# Side-chain substitutions in a minibinder against a DNA-binding response regulator

The target was a DNA-binding response regulator from Actinomycetota.

Target sequence: MTDESIKLVLADDQALVRGALVALLSLEPDIEVVGQCSRGDEVVLTVEKTRPDVLLLDIEMPGMDGIEVADRLAGADVKILIVTTFGRPGYLRRAMDAGVAGFVVKDTPAAELAQAVRRVHQGGRVIDPSLAAESLLEGYNPLTERERGVLREAESGEPIAVIARKLSLSTGTVRNHVSSAIAKTNSVNRAQAVAEARRRGWL

Starting minibinder sequence: SPKEEALEIYKNYLKKIEKEIKDKKDLKLAKKLLKKVFKSVLDGSDTFSIKEKRKEFKKDGNKEAYKKVKKLIKEAVQEIIRIAR

Structure prediction before any mutation:
């Protein structure tokens, strides 16, 4: 039995970047791009249809962010390599918790990117050392899962009662989570807390 | 525009290849490969043509020229990624 190529899907919302990465990887004799996505909400179906060995996955995409995509694909046979413009400390933690095989920056040299693909295909892990160092310096995400859920719902400006109903929590519980998240982000209101949590990659 | 900048990168690397690759056969192969890479970058679709031209160059061209051209093309594509972010 021979599998002569690593089958790869690439997801990135910037068309020129996606085209460049696809072209770059197509220069490798052992890598075959079998699918491309411009939106996060296309990725799970594309992976199901094409059954790739490796998924190169941008984080910030419309429809669904790449970490959510990785969560949904947890336990699937595909190896996930996150490729990001900018590493946020919370993103690395979330990506590792989702079980991704690697985490690198977009301007990783071409030889290193192809080698990362090969390594994750073989069952290894790849973390860009600079992203790992930045994660250690930024510390842990102080928000609980409940606080994260409440802040995500608060982002659109919905009243506490609406958030409470959506999350099946009391209004008092929601207020407590909002207050705790404001304190943990060193913010003065929930809008600022949402903005800071997004900036840090905690949501 | 990012597409106009990508075209300028293509033109710059075409000149670099013409300067560094002296054999006419190798130069023709290199230009074919570079052209298909940049069409794929701009329109996002034709990876089969890249693989065909890569195989053609590897088969018919000088091995050291192929390695040099592959490196130059990768550098060009990396520049495009930098300007697009």
């Amino acid at each position: 039995m021979t599998d002569e190529s690593i089958k790869l899907v690439l997801a990135d919302d910037q068309a020129l970047v996606r085209g460049a990465l696809v072209a770059l990887l197509s220069l490798e004799p052992d890598i075959e791009v079998v699918g491309q996505c411009s939106r996060g909400d296309e990725v799970v179906l594309t992976v199901e249809k094409t059954r790739p060995d490796v998924l190169l996955l941008d984080i910030e995409m419309p429809g669904m962010d790449g970490i959510e995509v990785a969560d949904r694909l947890a336990g699937a046979d595909v190896k996930i390599l996150i490729v990001t413009t900018f590493g946020r400390p919370g993103y690395l933690r979330r990506a590792m918790d989702a079980g991704v095989a690697g985490f690198v920056v977009k301007d990783t040299p071409a030889a290193e990117l192809a080698q990362a693909v090969r390594r994750v295909h073989q069952g290894g892990r790849v973390i860009d050392p600079s992203l790992a160092a930045e994660s250690l310096l930024e510390g842990y995400n102080p928000l609980t899962e409940r606080e994260r859920g409440v802040l995500r719902e608060a982002e659109s400006g919905e009243p506490i009662a609406v958030i409470a109903r959506k999350l099946s929590l009391s209004t008092g519980t929601v207020r407590n989570h909002v207050s705790s998240a404001i304190a943990k982000t060193n913010s003065v209101n929930r809008a600022q807390a949402v903005a800071e949590a997004r900036r840090r990659g905690w949501l | 525009s990012p597409k106009e900048e990508a075209l300028e990168i293509y033109k710059n690397y075409l000149k670099k290849i013409e300067k560094e690759i002296k054999d006419k056969k190798d130069l023709k192969l290199a230009k074919k490969l570079l052209k298909k890479v940049f069409k794929s970058v701009l329109d996002g679709s034709d990876t089969f043509s890249i693989k065909e031209k890569r195989k053609e160059f590897k088969k018919d061209g000088n091995k050291e020229a192929y390695k040099k051209v592959k490196k130059l093309i990768k550098e060009a594509v990396q520049e495009i990624i930098r300007i697009a972010r």

All structures and binding outcomes described here came from computation, and none was measured.

## Step 1: T47P

By the model's reckoning, the T47P variant was a stronger binder than the starting sequence. In binder helix 3, threonine had rested against target S26, whereas proline lay against target V22 and V33. Its nonpolar ring plausibly suited these valines. Elsewhere, binder S45 gained a hydrogen bond to target Q36, binder I73 reached target L27, and binder R85 formed a salt bridge with target D107. This variant became the parent sequence.

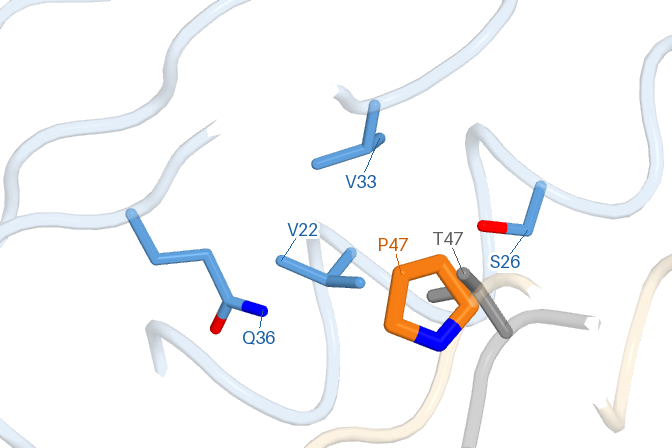
T47P near target V22, S26, V33 and Q36, with the old side chain gray, the new one orange and target residues blue. Dashes in these pictures mark polar contacts in a single prediction; the discussion ignores those that don't recur across predictions.

## Step 2: I50V

If tested, I50V would be expected to come out far behind the parent sequence. The isoleucine in helix 3 had spanned target A23 and S26, but valine, one carbon smaller, met only S26. Binder V41 picked up target L16, which apparently did not make up for the lost cover over A23. Isoleucine was retained.

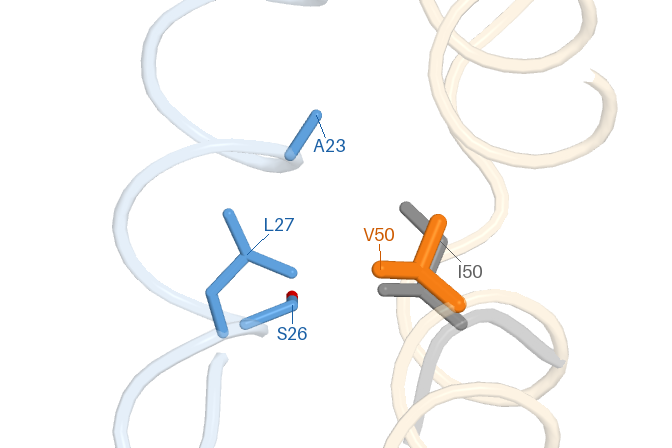
I50V beside target A23, S26 and L27.

## Step 3: I81H

Predicted affinity after I81H stood far below that of the parent sequence. From helix 4, histidine kept isoleucine's contacts with target A20 and L21 and added V17 and K106. However, binder I73 left target L27, and binder Q78 lost its hydrogen bond to the target T108 backbone. A polar ring was probably a poor match for this largely hydrophobic patch, despite its wider reach. The substitution was dropped.

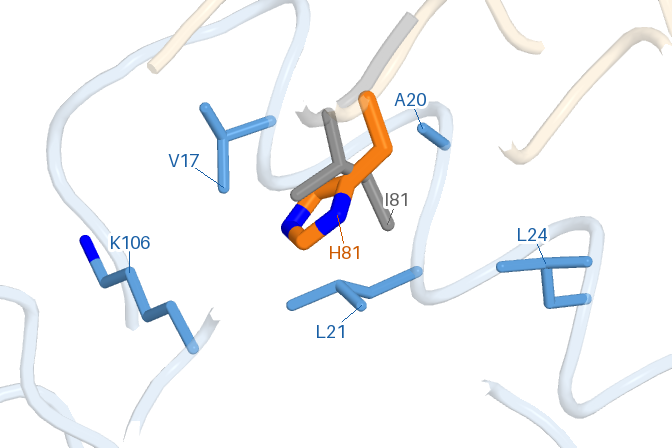
I81H among target V17, A20, L21, L24 and K106.

## Step 4: V41I, K74Q and I80V

Next came V41I, K74Q and I80V, which together were predicted to help binding. In helix 2, V41 had contacted target G19 and A20; the larger isoleucine covered L16, A20 and A23. In helix 4, Q74 stayed against target A110 but gave up lysine's contact with L27 and its salt bridge to E28, which now paired with binder K70. V80 touched target L16, as isoleucine had.

Fuller hydrophobic cover from position 41 was a plausible benefit, but no substitution could be credited individually. All three entered the parent sequence.

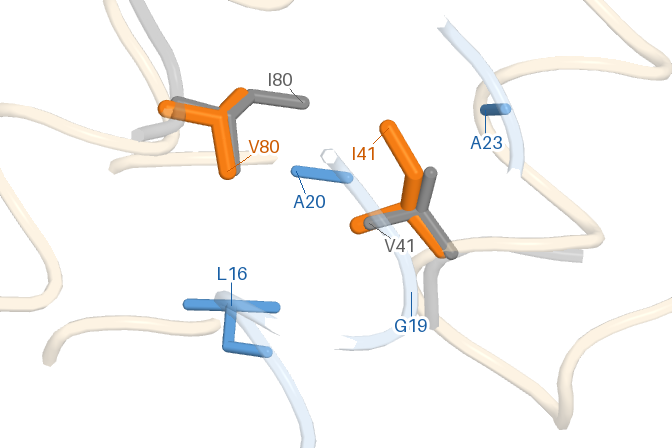
V41I and I80V with target L16, G19, A20 and A23.

## Step 5: I50F, K51F and V80A

The model suggested that I50F, K51F and V80A left affinity much lower than before. F50 still met target A23 and S26, and its neighbor F51 leaned on S26, which lysine had only grazed. A80 nearly lost valine's contact with target L16.

Binder R54 gained hydrogen bonds to the backbone of target L27 and E28, but binder L33, S45 and P47 lost their contacts with target L27, Q36 and V33, respectively. Crowding by the rings or a gap beside alanine could have been responsible. None of the three was kept.

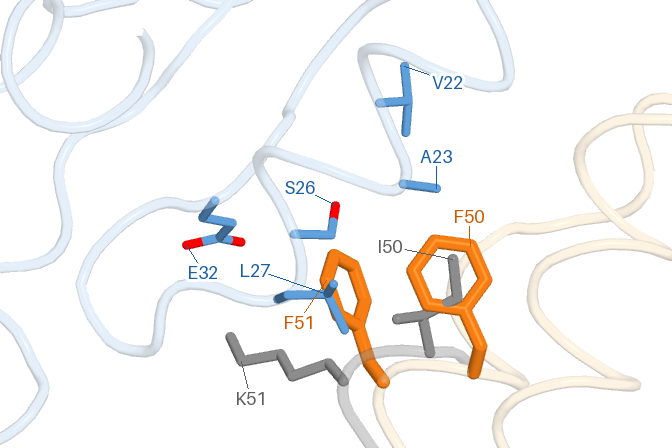
I50F and K51F near target V22, A23, S26, L27 and E32.

## Step 6: K51Q

For K51Q, the computed verdict was little or no effect. Lysine had only brushed target S26 and E32. Glutamine settled against S26 and hydrogen-bonded to the backbone of target S26 and I31, while binder R54 lost its own bond to S26. The new bonds may have amounted to an exchange of partners with no net gain. The parent sequence kept lysine.

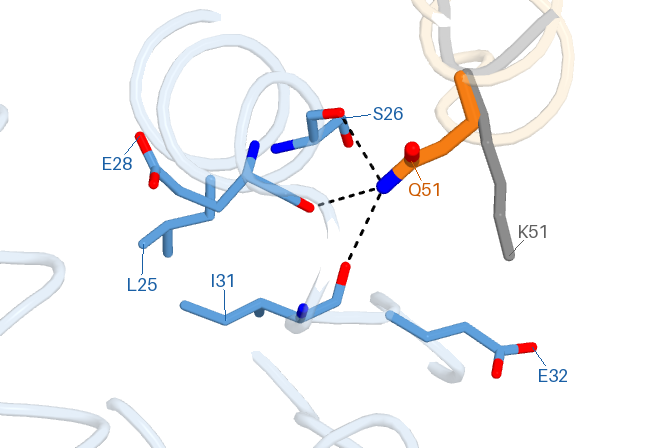
K51Q near target L25, S26, E28, I31 and E32.

## Step 7: S40V

By the model's estimate, the S40V variant was about as good a binder as the parent sequence. The serine in helix 2 had no persistent partner, whereas valine reached target V22 and A23, and binder A6 met target L16. Meanwhile, binder S45 lost its bond to target Q36 and binder P47 left target V33. The gains and losses perhaps cancelled, and serine stayed.

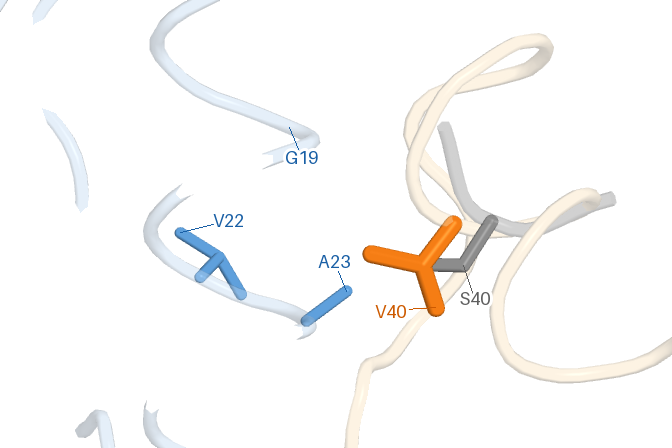
S40V beside target G19, V22 and A23.

## Step 8: V37A, S49L and V77I

In a test, V37A, S49L and V77I together would be expected to finish roughly level with the parent sequence. Position 37 in helix 2 went from skimming target A23 and L27 to skimming only A23. Position 49 in helix 3 had no lasting target contact with either side chain. In helix 4, I77 added target A23 to valine's contacts with A20 and L24.

Binder S40 gained a hydrogen bond to the target G19 backbone, while binder I41 left target A23 and binder Q78 left target P109. Contacts seemed mostly redistributed, and the set was not adopted.

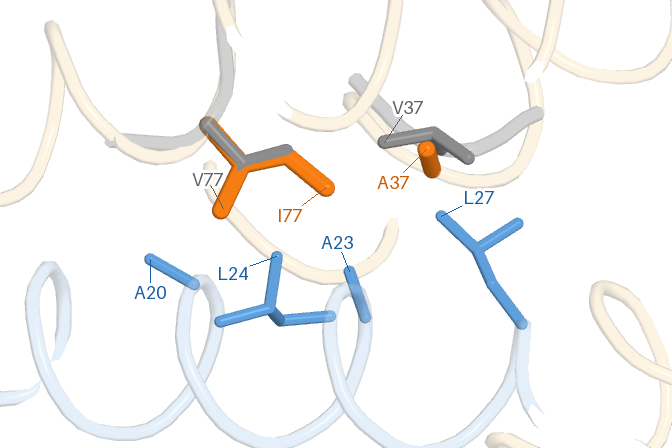
V77I and V37A with target A20, A23, L24 and L27.

## Step 9: I50V

Modelled affinity after I50V, now made in the parent sequence from step 4, stood below that parent's. Valine again kept target S26 and lost A23. Binder I41 gained target G19, but the hydrogen bonds from binder S45 to target Q36 and from binder R54 to target S26 disappeared. The penalty was less severe than in step 2, but again suggested that valine was too short. I50 remained.

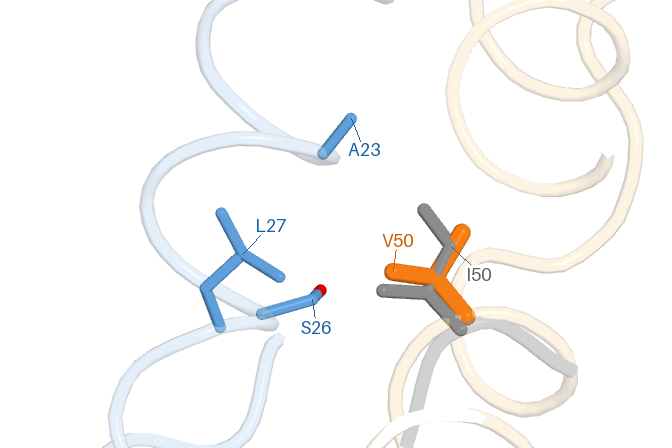
I50V with target A23, S26 and L27.

## Step 10: R54L, K70R and V77W

Consider R54L, K70R and V77W, a combination predicted to hurt binding badly. In helix 3, L54 kept target L27 but lost arginine's contact with P29 and its hydrogen bond to the S26 backbone. In helix 4, R70 preserved the salt bridge to target E28 and added a bond to the L27 backbone. W77 kept target A20 and L24, reached A110 and L113, and hydrogen-bonded to the A20 backbone.

Binder I41 and K51 also gained contacts, but binder I81 left target L21, binder Q78 left target P109, and the bond from binder S45 to target Q36 broke. Tryptophan may have displaced its neighbors, or the arginine at 54 may have been missed. All three were discarded.

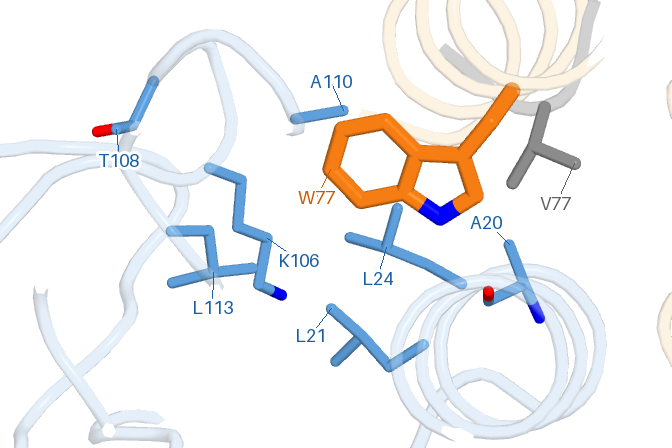
V77W among target A20, L21, L24, K106, T108, A110 and L113.

## Step 11: V77I

The model suggested that V77I alone left affinity about where it was. As in step 8, isoleucine added target A23 to valine's contacts with A20 and L24. Binder I41 and I50 already covered A23, so further contact there may have offered little. Valine was retained.

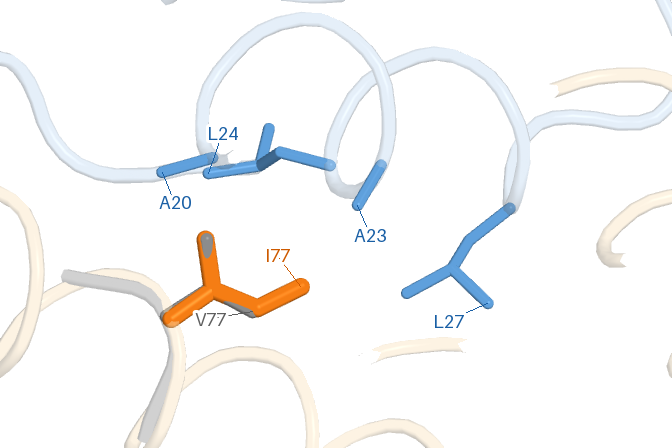
V77I beside target A20, A23, L24 and L27.

## Step 12: L33F

L33F had no clear effect on predicted binding. Leucine and phenylalanine both lay against target L27 from binder helix 2. Elsewhere, binder I41 met target G19, binder S45 met target V22, and binder K51 bonded to the target E28 backbone. Either hydrophobic side chain appeared adequate, and the parent sequence kept leucine.

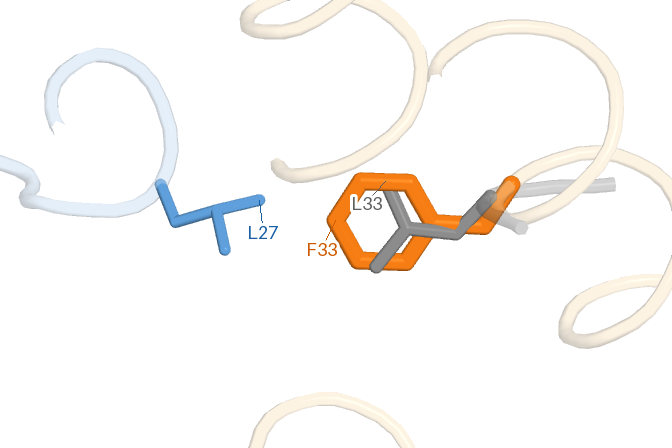
Binder L33F next to target L27.

## Step 13: L33E, R54Y and K70R

As the model reckoned it, the variant with L33E, R54Y and K70R was a far weaker binder than the parent sequence. E33 scarcely reached target L27, the hydrophobic partner of the original leucine. Y54 kept L27 but lost target P29 and the bond to the S26 backbone. R70 maintained the salt bridge with target E28. Binder I41 traded target L16 for G19, and binder K51 gained bonds to the backbone of target E28 and I31.

A charge beside L27 was one possible cause. As in step 10, R54 was replaced alongside K70R, so their effects could not be separated. The set was rejected.

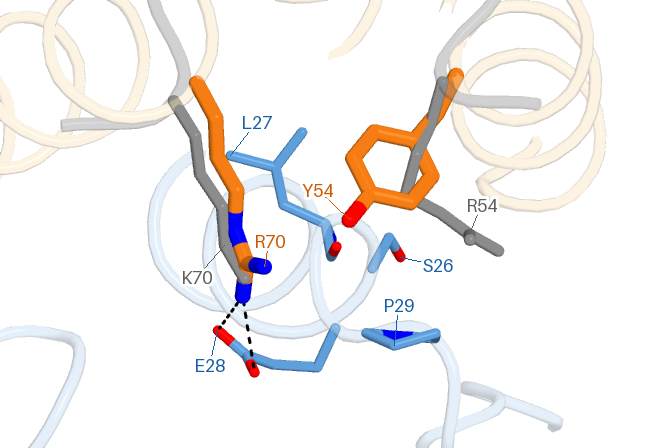
R54Y and K70R near target S26, L27, E28 and P29.

## Step 14: Q78M

If tested, Q78M would be expected to land about even with the parent sequence. From helix 4, glutamine had hydrogen-bonded to the target T108 backbone and rested on P109. Methionine gave up both and lay against target D107, which suggested that glutamine's particular contacts with this loop were replaceable. The substitution was not carried forward.

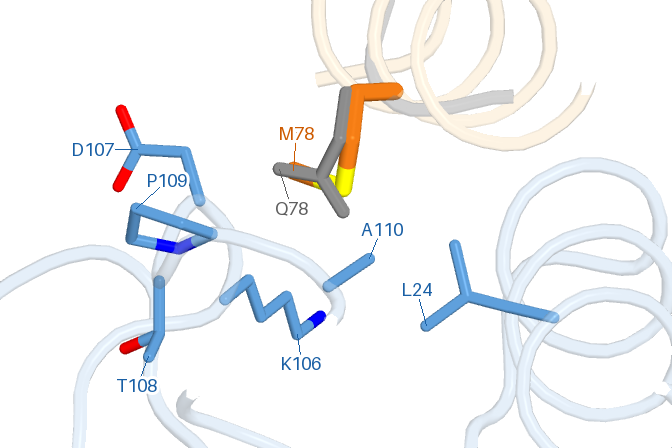
Q78M near target L24, K106, D107, T108, P109 and A110.

## Step 15: R85F

Computed affinity after R85F stood about level with that of the parent sequence. The binder's terminal arginine had formed a salt bridge with target D107; phenylalanine instead lay against target T85, K106 and D107. Binder R82 took over the salt bridge, possibly cushioning the change, while binder A84 left target L16. Arginine stayed.

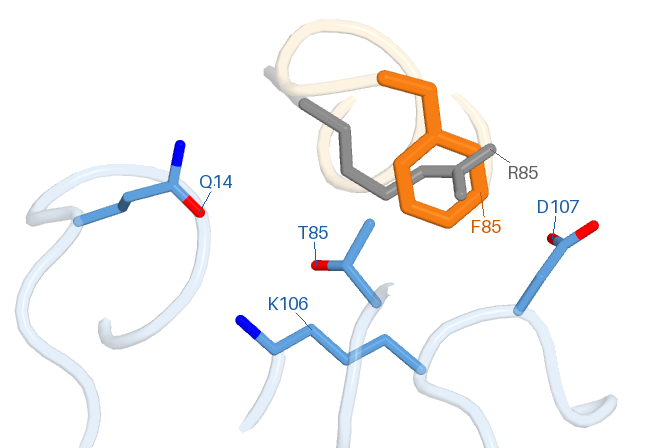
Binder R85F with target Q14, T85, K106 and D107.

## Step 16: I50F

Now take I50F alone, which was predicted to hurt binding. Like isoleucine, phenylalanine contacted target A23 and S26. Binder I41 gained target G19 and binder Q78 gained target L24, but binder L33, S45 and P47 lost the same contacts as in step 5. That recurrence suggested that the bulky ring disturbed how the surrounding binder sat on the target. Isoleucine was kept.

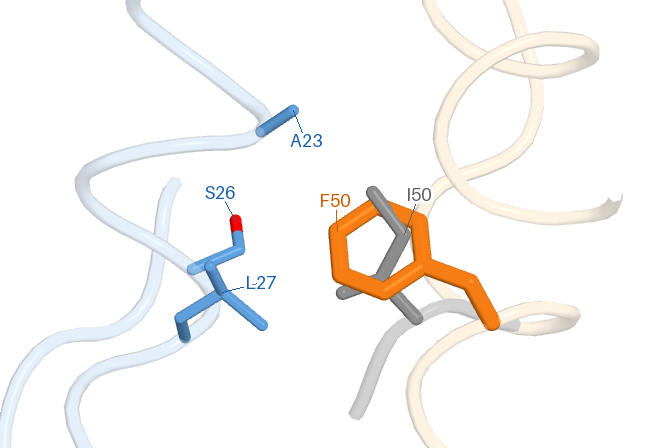
I50F beside target A23, S26 and L27.

## What the target wanted from a binder

The best design was the parent sequence from step 4, carrying V41I, T47P, K74Q and I80V. It was predicted to bind better than the starting sequence, and its interface was modelled with confidence.

Final sequence: SPKEEALEIYKNYLKKIEKEIKDKKDLKLAKKLLKKVFKSILDGSDPFSIKEKRKEFKKDGNKEAYKKVKKLIQEAVQEVIRIAR

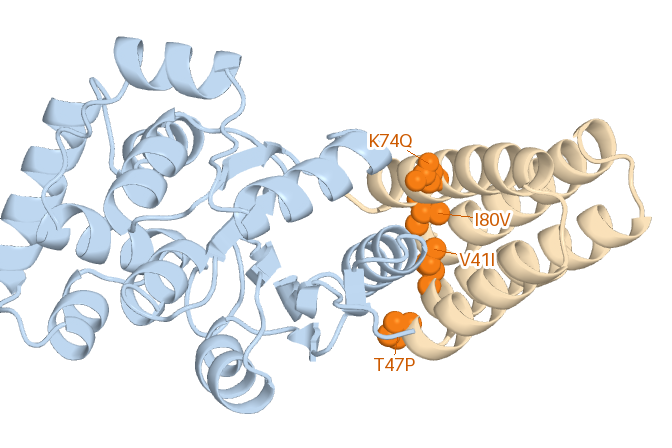
The final complex, with the target pale blue, the binder pale orange and the side chains that differ from the start as orange spheres.

The predictions favored medium-sized nonpolar side chains over the target's helical surface from L16 to L27, supplied by binder L33, I41, I50, I73, V77, V80 and I81. Position 50 preferred isoleucine to both valine and phenylalanine, and position 81 preferred it to histidine. Proline at 47, against target V22 and V33, was the only substitution favored on its own. Phenylalanine at 33 and isoleucine at 77 were tolerated.

Around this core, the favored design placed binder S45 at target Q36, R54 at target S26, L27 and P29, and K70 at target E28. Binder positions 40, 51, 78 and 85 each accepted an alternative without a predicted gain.

The predictions argued most directly against resizing I50 or putting a polar ring at 81. They also cautioned against replacing R54, a charge at 33, tryptophan at 77 and alanine at 80, although these appeared only in combinations. Extra contacts alone were a poor guide, especially when neighboring residues lost theirs.